# Substitutions in a nanobody against a nucleotidyltransferase family protein

The target is a nucleotidyltransferase family protein from Eubacteriales.

Target sequence: MSEEMKELYRQIAKIGRQYGAAKVVLYGSRARGDNRQRSDIDLAIYGIDDRGRQAQLAQAIEDLPTLLDFDLVFVRADTDPKLLQNIEKDGVSLMSKYEEKRDK

Starting nanobody, numbered sequentially along the chain: QVQLQESGGGLVQAGGSLRLSCAASERLSSIDKVGWFRQAPGREREFLAQINLGRGILYYAESVKDRTTISRDNAKNTVYLEMNNLNADDTGIYFCAAKVPRRKDSTEPNVYWGQGTQVTVSS

Structure prediction before any mutation:
Amino acid sequence: MSEEMKELYRQIAKIGRQYGAAKVVLYGSRARGDNRQRSDIDLAIYGIDDRGRQAQLAQAIEDLPTLLDFDLVFVRADTDPKLLQNIEKDGVSLMSKYEEKRDK
Amino acid sequence: QVQLQESGGGLVQAGGSLRLSCAASERLSSIDKVGWFRQAPGREREFLAQINLGRGILYYAESVKDRTTISRDNAKNTVYLEMNNLNADDTGIYFCAAKVPRRKDSTEPNVYWGQGTQVTVSS
């Protein structure tokens, strides 16, 4: 993983904390490591139910210094179970309010 | 579809400055972001700077932020990169890239690259 991508993920984690997310998870091909250079950045964001705060967080992510597209999912109780399974299987935590140092 | 043409490269003495141009075939108002990158032979492409045109937000790579400026001229559909205090490590091919809004249901690329311009820093 390039130094540019590592910094981008740090910036995403910072934004997640700034907006009060419980957890931000990278999933999909970039989390698995089988992505192409142009692959989207797939993010699952937990613990933000307010639509206004969701929009603010999404805008902050979109403003980041990358040419890649983001695919954001704000996880809810009714989120597609297949998507949740993929996130749990392949996901890499970028930040977590409760488990920040456990994975290190 | 956006075509980009870099210019302003060439031979520059160490300690000198460069000013590169990235001319776009479309109005800058139709472009979301323009980024500048460089690549030395055998190395990965390195991010230098980016401008978010609609929001006026500027980003710089930490390694060059103290000597680098990105700017625009809407009338000329051109984005510029200025860099001061050049050294041999700045030698490489410099590229601009533009990101446009992704159209609903489109499979077309939304990022377009210029062909690059060579910058060579002599001691």

All structures, and all verdicts on whether binding rose, fell or held, were computed rather than measured.

## 1. K33S and R55Y

With the starting nanobody as the template, K33S and R55Y gave a far poorer predicted binder. Lys33 in CDR1 had hydrogen-bonded to the target backbone at Glu62, Leu64 and Thr66, while Arg55 in CDR2 had packed against target Gln59 and Asp63 and formed a salt bridge with the latter. Serine lacks lysine's reach and tyrosine lacks arginine's charge, but the mutant could not be placed reliably, so either loss could have mattered.

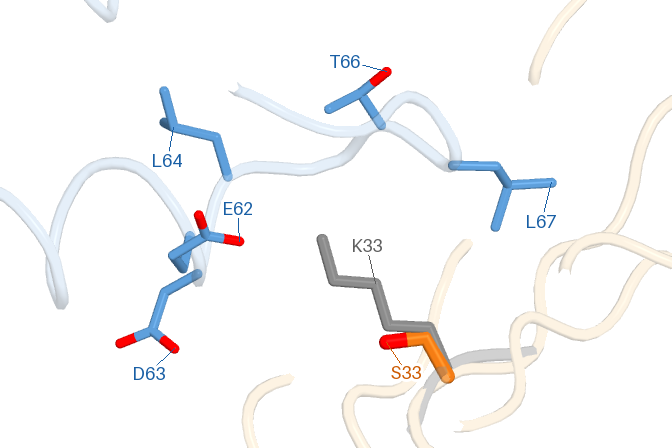
K33S laid onto the template's pose near target Glu62, Asp63, Leu64, Thr66 and Leu67, with the old side chain gray, the new one orange and target residues blue. The close-ups each come from a single predicted structure, whose polar contacts are dashed; the text goes by what most predictions agree on, which may be fewer bonds.

## 2. R55L and V111S

Predicted affinity decreased sharply with R55L and V111S. Leucine could not reproduce Arg55's salt bridge to target Asp63, and serine was a polar replacement for CDR3's Val111, which had rested against target Leu67. No dependable binding mode emerged to tell these effects apart.

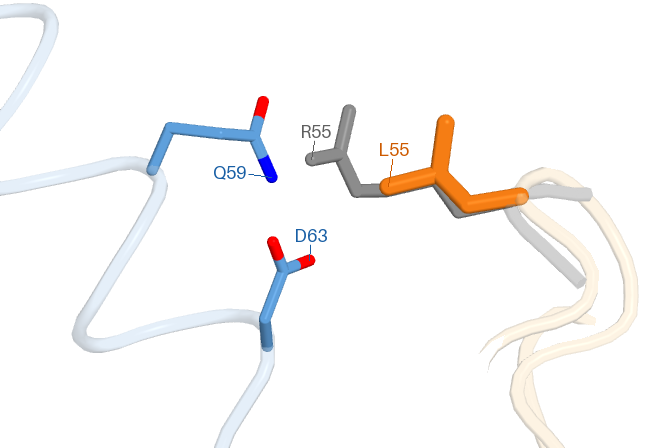
R55L laid onto the template's pose beside target Gln59 and Asp63.

## 3. I57V and Y59H

The CDR2 substitutions I57V and Y59H were predicted to be harmless. Valine still packed against target Asp63. Histidine, like tyrosine, hydrogen-bonded to the Asp63 backbone and lay against Asp63, Leu64 and Pro65, suggesting that a smaller aromatic ring could do the same job.

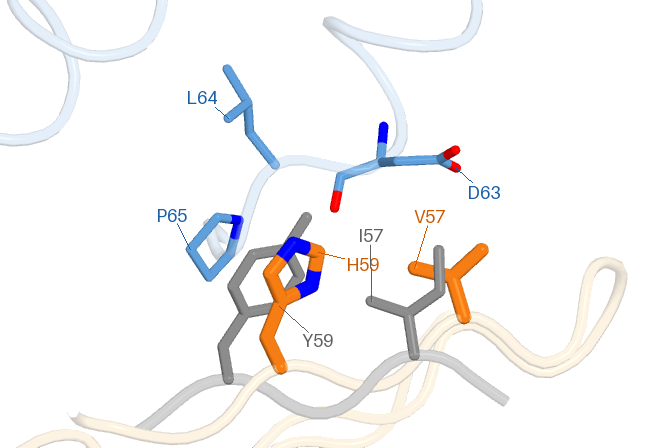
Y59H and I57V with target Asp63, Leu64 and Pro65.

## 4. R102Y and N110Y

The mutant carrying R102Y and N110Y in CDR3 scored below the template. Arg102 had formed a salt bridge with target Asp69, and Asn110 a hydrogen bond to it. Tyr102 made no lasting contact and Tyr110 only grazed Asp69, so giving up both polar interactions together probably explained the decline.

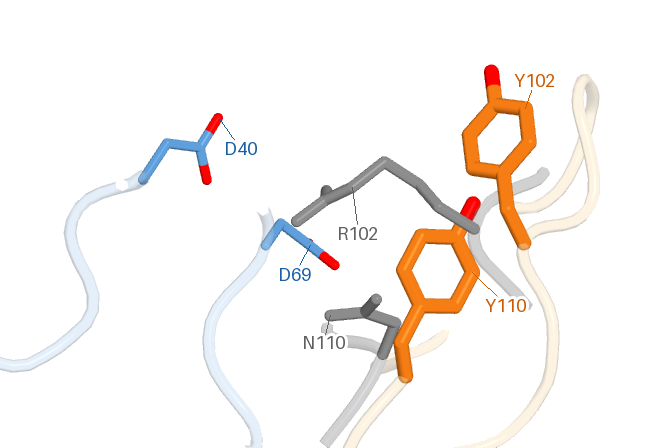
R102Y and N110Y near target Asp40 and Asp69.

## 5. K33N and R102H

Together, K33N and R102H were predicted to destabilize the complex severely, and the mutant's placement was uncertain. Asparagine was probably too short to reach the target backbone as Lys33 had. Histidine, usually uncharged, was also an unlikely substitute for Arg102 opposite target Asp69.

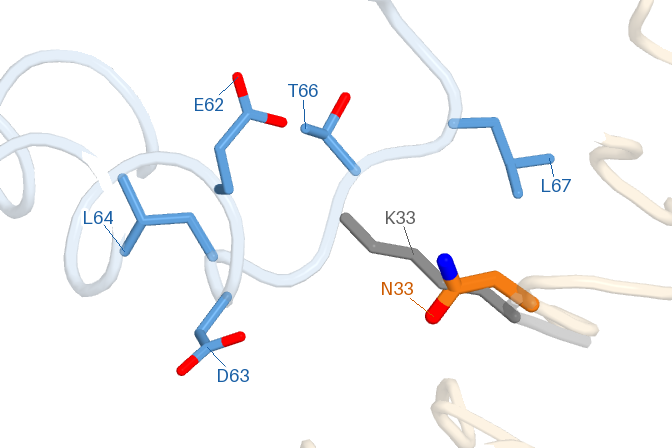
K33N with target Glu62, Asp63, Leu64, Thr66 and Leu67.

## 6. K33R and Y59V

K33R with Y59V scored far below the template. Arginine kept the charge of Lys33 in a bulkier group, while valine removed the ring that had covered target Asp63, Leu64 and Pro65, along with its hydrogen bond donor. Without a reliable model of the complex, neither could be singled out.

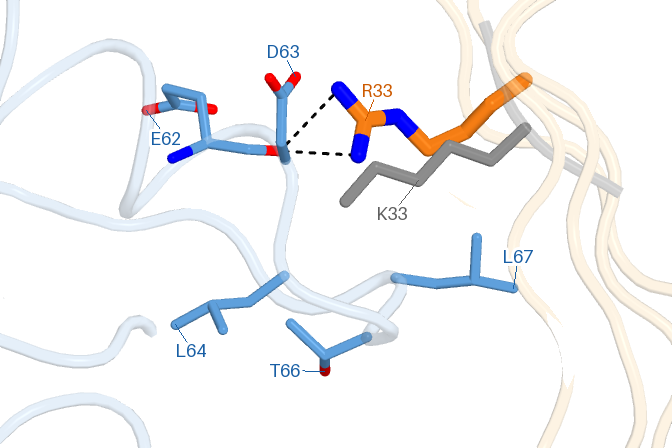
K33R with target Glu62, Asp63, Leu64, Thr66 and Leu67.

## 7. Q50E and N52I

Q50E and N52I, both in CDR2, were predicted to be very harmful. Gln50 had packed against target Pro65, and Asn52 had hydrogen-bonded to the target's Asp63 backbone. The mutant had no convincing bound arrangement. Plausibly, glutamate was unwelcome near an acidic surface, and isoleucine's side chain could not supply the hydrogen bond.

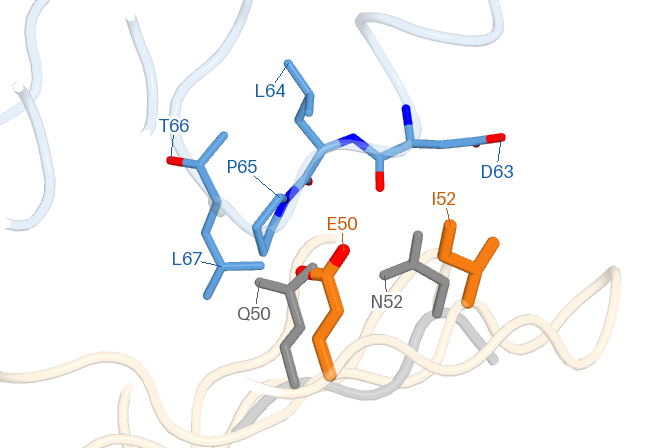
Q50E and N52I with target Asp63, Leu64, Pro65, Thr66 and Leu67.

## 8. L58I and Y59W

L58I and Y59W in CDR2 produced a better predicted binder. Position 58 had no persistent target contact before or after. Trp59 kept the hydrogen bond to the target's Asp63 backbone and the packing on Leu64 and Pro65, and now lay against Gln11 in place of Asp63. The nanobody's Gln50 also gained a hydrogen bond to the Leu64 backbone. The broader ring was the likelier cause, though it was not tested alone. This mutant became the template.

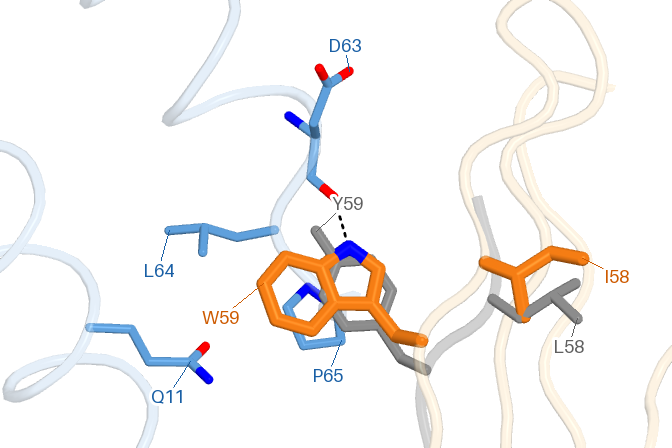
Y59W and L58I with target Gln11, Asp63, Leu64 and Pro65.

## 9. I57V and K99S

Predicted affinity decreased with I57V and K99S. Val57 still touched target Asp63. Lys99 in CDR3 had packed on target Leu67, hydrogen-bonded to the Leu68 backbone and formed a salt bridge with Asp69, whereas serine merely brushed Leu67. The nanobody's Trp113 also left Leu67, although its Asn52 gained a hydrogen bond to Asp63. Since I57V had been tolerated in mutant 3, losing lysine's length and charge was the more probable cause.

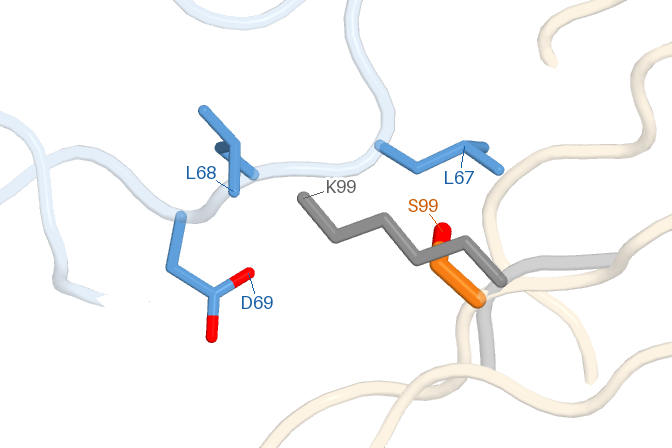
K99S with target Leu67, Leu68 and Asp69.

## 10. I57L and W59Y

The pair I57L and W59Y was predicted to destabilize the complex. Leu57 preserved the packing on target Asp63. Tyr59 kept its backbone hydrogen bond and its contact with target Pro65, but lost Gln11 and Leu64. The nanobody's Gln50 lost hydrogen bonds to the target backbone at Leu64 and Thr66, and its Trp113 left Leu67. The smaller ring may have loosened the surrounding interface.

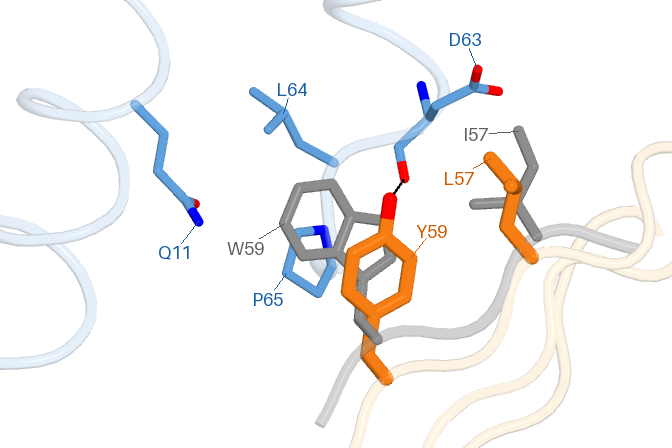
W59Y and I57L with target Gln11, Asp63, Leu64 and Pro65.

## 11. S30G and R102S

S30G and R102S left predicted affinity about the same. Position 30 in CDR1 had no regular target contact as either residue. Ser102 gave up the salt bridge and scarcely reached target Asp69, so that bridge appeared dispensable, perhaps because the nanobody's Lys99 and Asn110 also engaged Asp69.

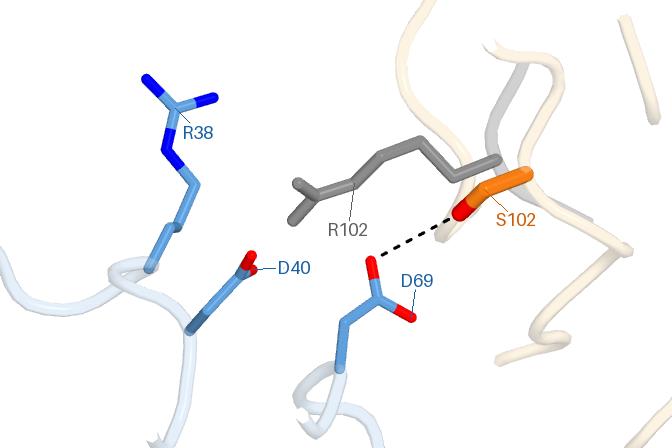
R102S near target Arg38, Asp40 and Asp69.

## 12. R102K and N110D

A mutant with R102K and N110D scored level with the template. Lys102 maintained the salt bridge to target Asp69, but Asp110 replaced a hydrogen bond with a nearby like charge, and the nanobody's Lys99 lost its bond to the target's Leu68 backbone. The contacts did not explain why this cost so little.

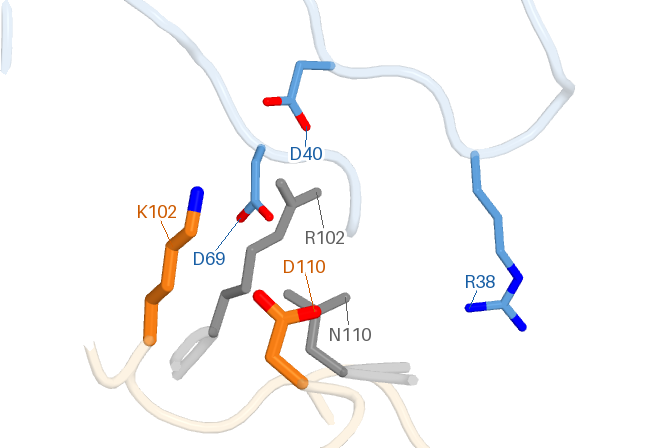
R102K and N110D near target Arg38, Asp40 and Asp69.

## 13. I57R and W59M

I57R and W59M made a much poorer predicted binder. Arg57 kept the packing on target Asp63 and added a salt bridge, but Met59 only skimmed Asp63 and Pro65, losing tryptophan's hydrogen bond and broad packing. In the nanobody, Gln50 traded a target backbone bond at Thr66 for one at Asp63, Asn52 lost its backbone bond, and Arg55 stopped packing on Asp63. The new charge pair apparently could not offset the missing ring and disturbed neighbors.

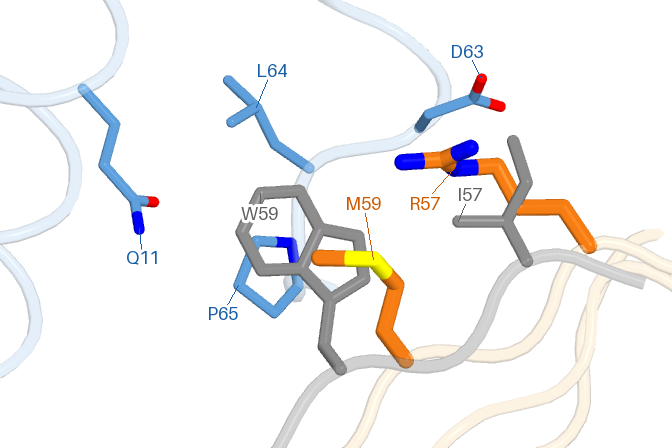
W59M and I57R with target Gln11, Asp63, Leu64 and Pro65.

## 14. W59Y and D105Y

Combining W59Y with D105Y was predicted to be harmful. Position 105 in CDR3 had no stable target contact in either form. Tyr59 hydrogen-bonded to the target's Asp63 backbone and packed on Asp63, Leu64 and Pro65, but missed Gln11. Alongside mutant 10, this strengthened the case for tryptophan.

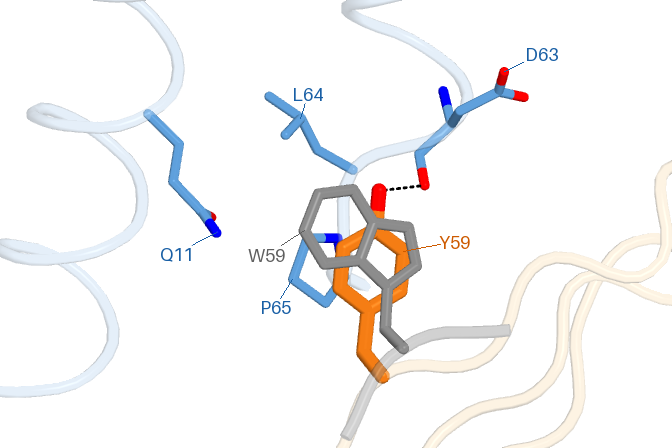
W59Y with target Gln11, Asp63, Leu64 and Pro65.

## 15. K33I and R102K

Predicted affinity fell steeply with K33I and R102K. Ile33 lost the hydrogen bonds to the target backbone at Glu62, Leu64 and Thr66, making only glancing contact with Thr66 and Leu67. The nanobody's Asn52 lost its backbone bond too. Lys102 formed salt bridges with target Asp40 and Asp69 and had been tolerated in mutant 12, so the nonpolar side chain at 33 was the probable cause.

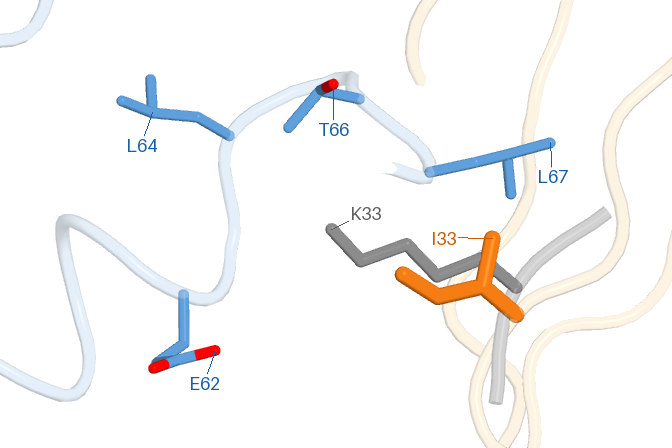
K33I with target Glu62, Leu64, Thr66 and Leu67.

## 16. K33R and V111G

The K33R and V111G mutant scored far below the template. Arg33 retained lysine's hydrogen bonds to the target backbone and packed on Leu67. Gly111 lost valine's contact with Leu67, and the nanobody's Gln50 lost its bond to the target's Leu64 backbone. Lost hydrophobic packing, arginine's bulk or both could have been responsible.

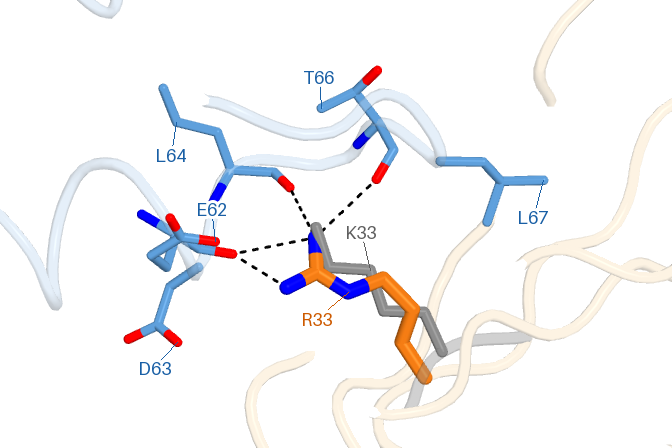
K33R with target Glu62, Asp63, Leu64, Thr66 and Leu67.

## 17. D32K and G54D

D32K in CDR1 and G54D in CDR2 were predicted to stabilize the complex. Asp32 had made no consistent contact, but Lys32 packed against target Glu62 and formed a salt bridge with it. The nanobody's Lys33 gained a bridge to Glu62 as well, while its Trp113 left target Leu67. Position 54 remained without steady contact. Reversing the charge near Glu62 was the likely benefit, although it was not isolated. This mutant became the template.

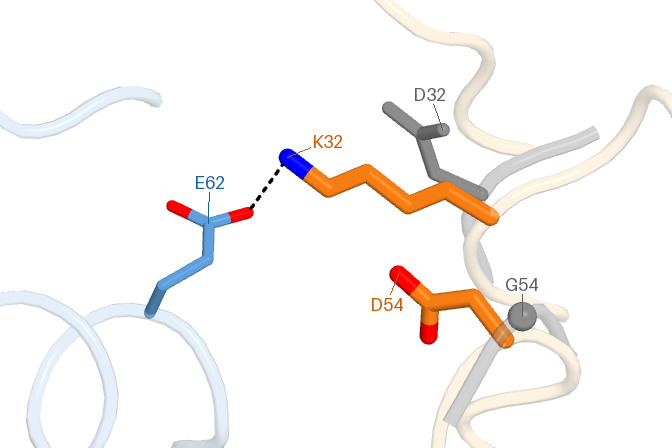
D32K and G54D with target Glu62.

## The final design and what the target wants

Mutant 17 was the best overall. Carrying D32K, G54D, L58I and Y59W, it was a far better predicted binder than the starting nanobody, with a confidently modelled interface.

Final sequence: QVQLQESGGGLVQAGGSLRLSCAASERLSSIKKVGWFRQAPGREREFLAQINLDRGIIWYAESVKDRTTISRDNAKNTVYLEMNNLNADDTGIYFCAAKVPRRKDSTEPNVYWGQGTQVTVSS

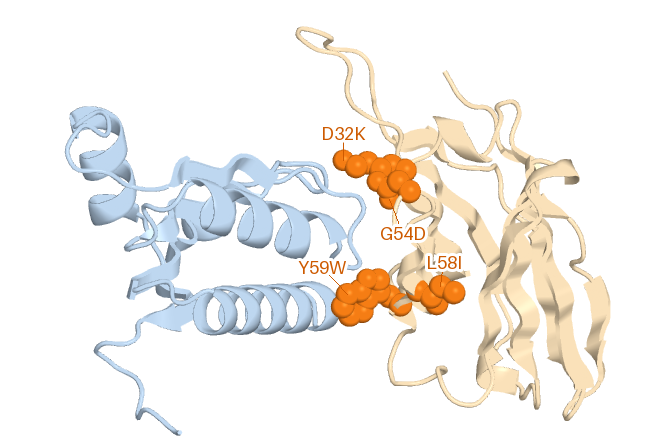
The final complex, with the target pale blue, the nanobody pale orange and side chains that differ from the start as orange spheres.

The predictions favored a binder that combined positive charge, hydrogen bond donors and hydrophobic packing along the target's helical Glu62 and Asp63 and the following loop through Asp69. Long basic side chains suited the acidic residues: the nanobody's Lys32 and Lys33 paired with Glu62, Arg55 with Asp63, and Lys99 with both Glu62 and Asp69. Lys33 also bonded to the target backbone, supported by Gln50 and Asn52. Every mutant that replaced Lys33 fared far worse, though each carried a second substitution.

At nanobody position 59, the predictions favored an aromatic donor, preferably tryptophan, covering target Leu64 and Pro65. Its contact with Gln11 was absent from the final model and so may not have been essential. The nanobody's Phe47 also packed on Pro65 and made a backbone hydrogen bond to target Glu4, while its Phe37 and Val111 gave Leu67 hydrophobic partners. Positions 57, 102 and 110 tolerated some variation.

The changes to avoid, judging from these paired substitutions, were replacing Lys33, removing the charge at 55 or 99, losing the ring at 59, shrinking Val111, swapping the amides at 50 and 52 for acidic and nonpolar groups, and abandoning the Asp69 interactions of 102 and 110 together.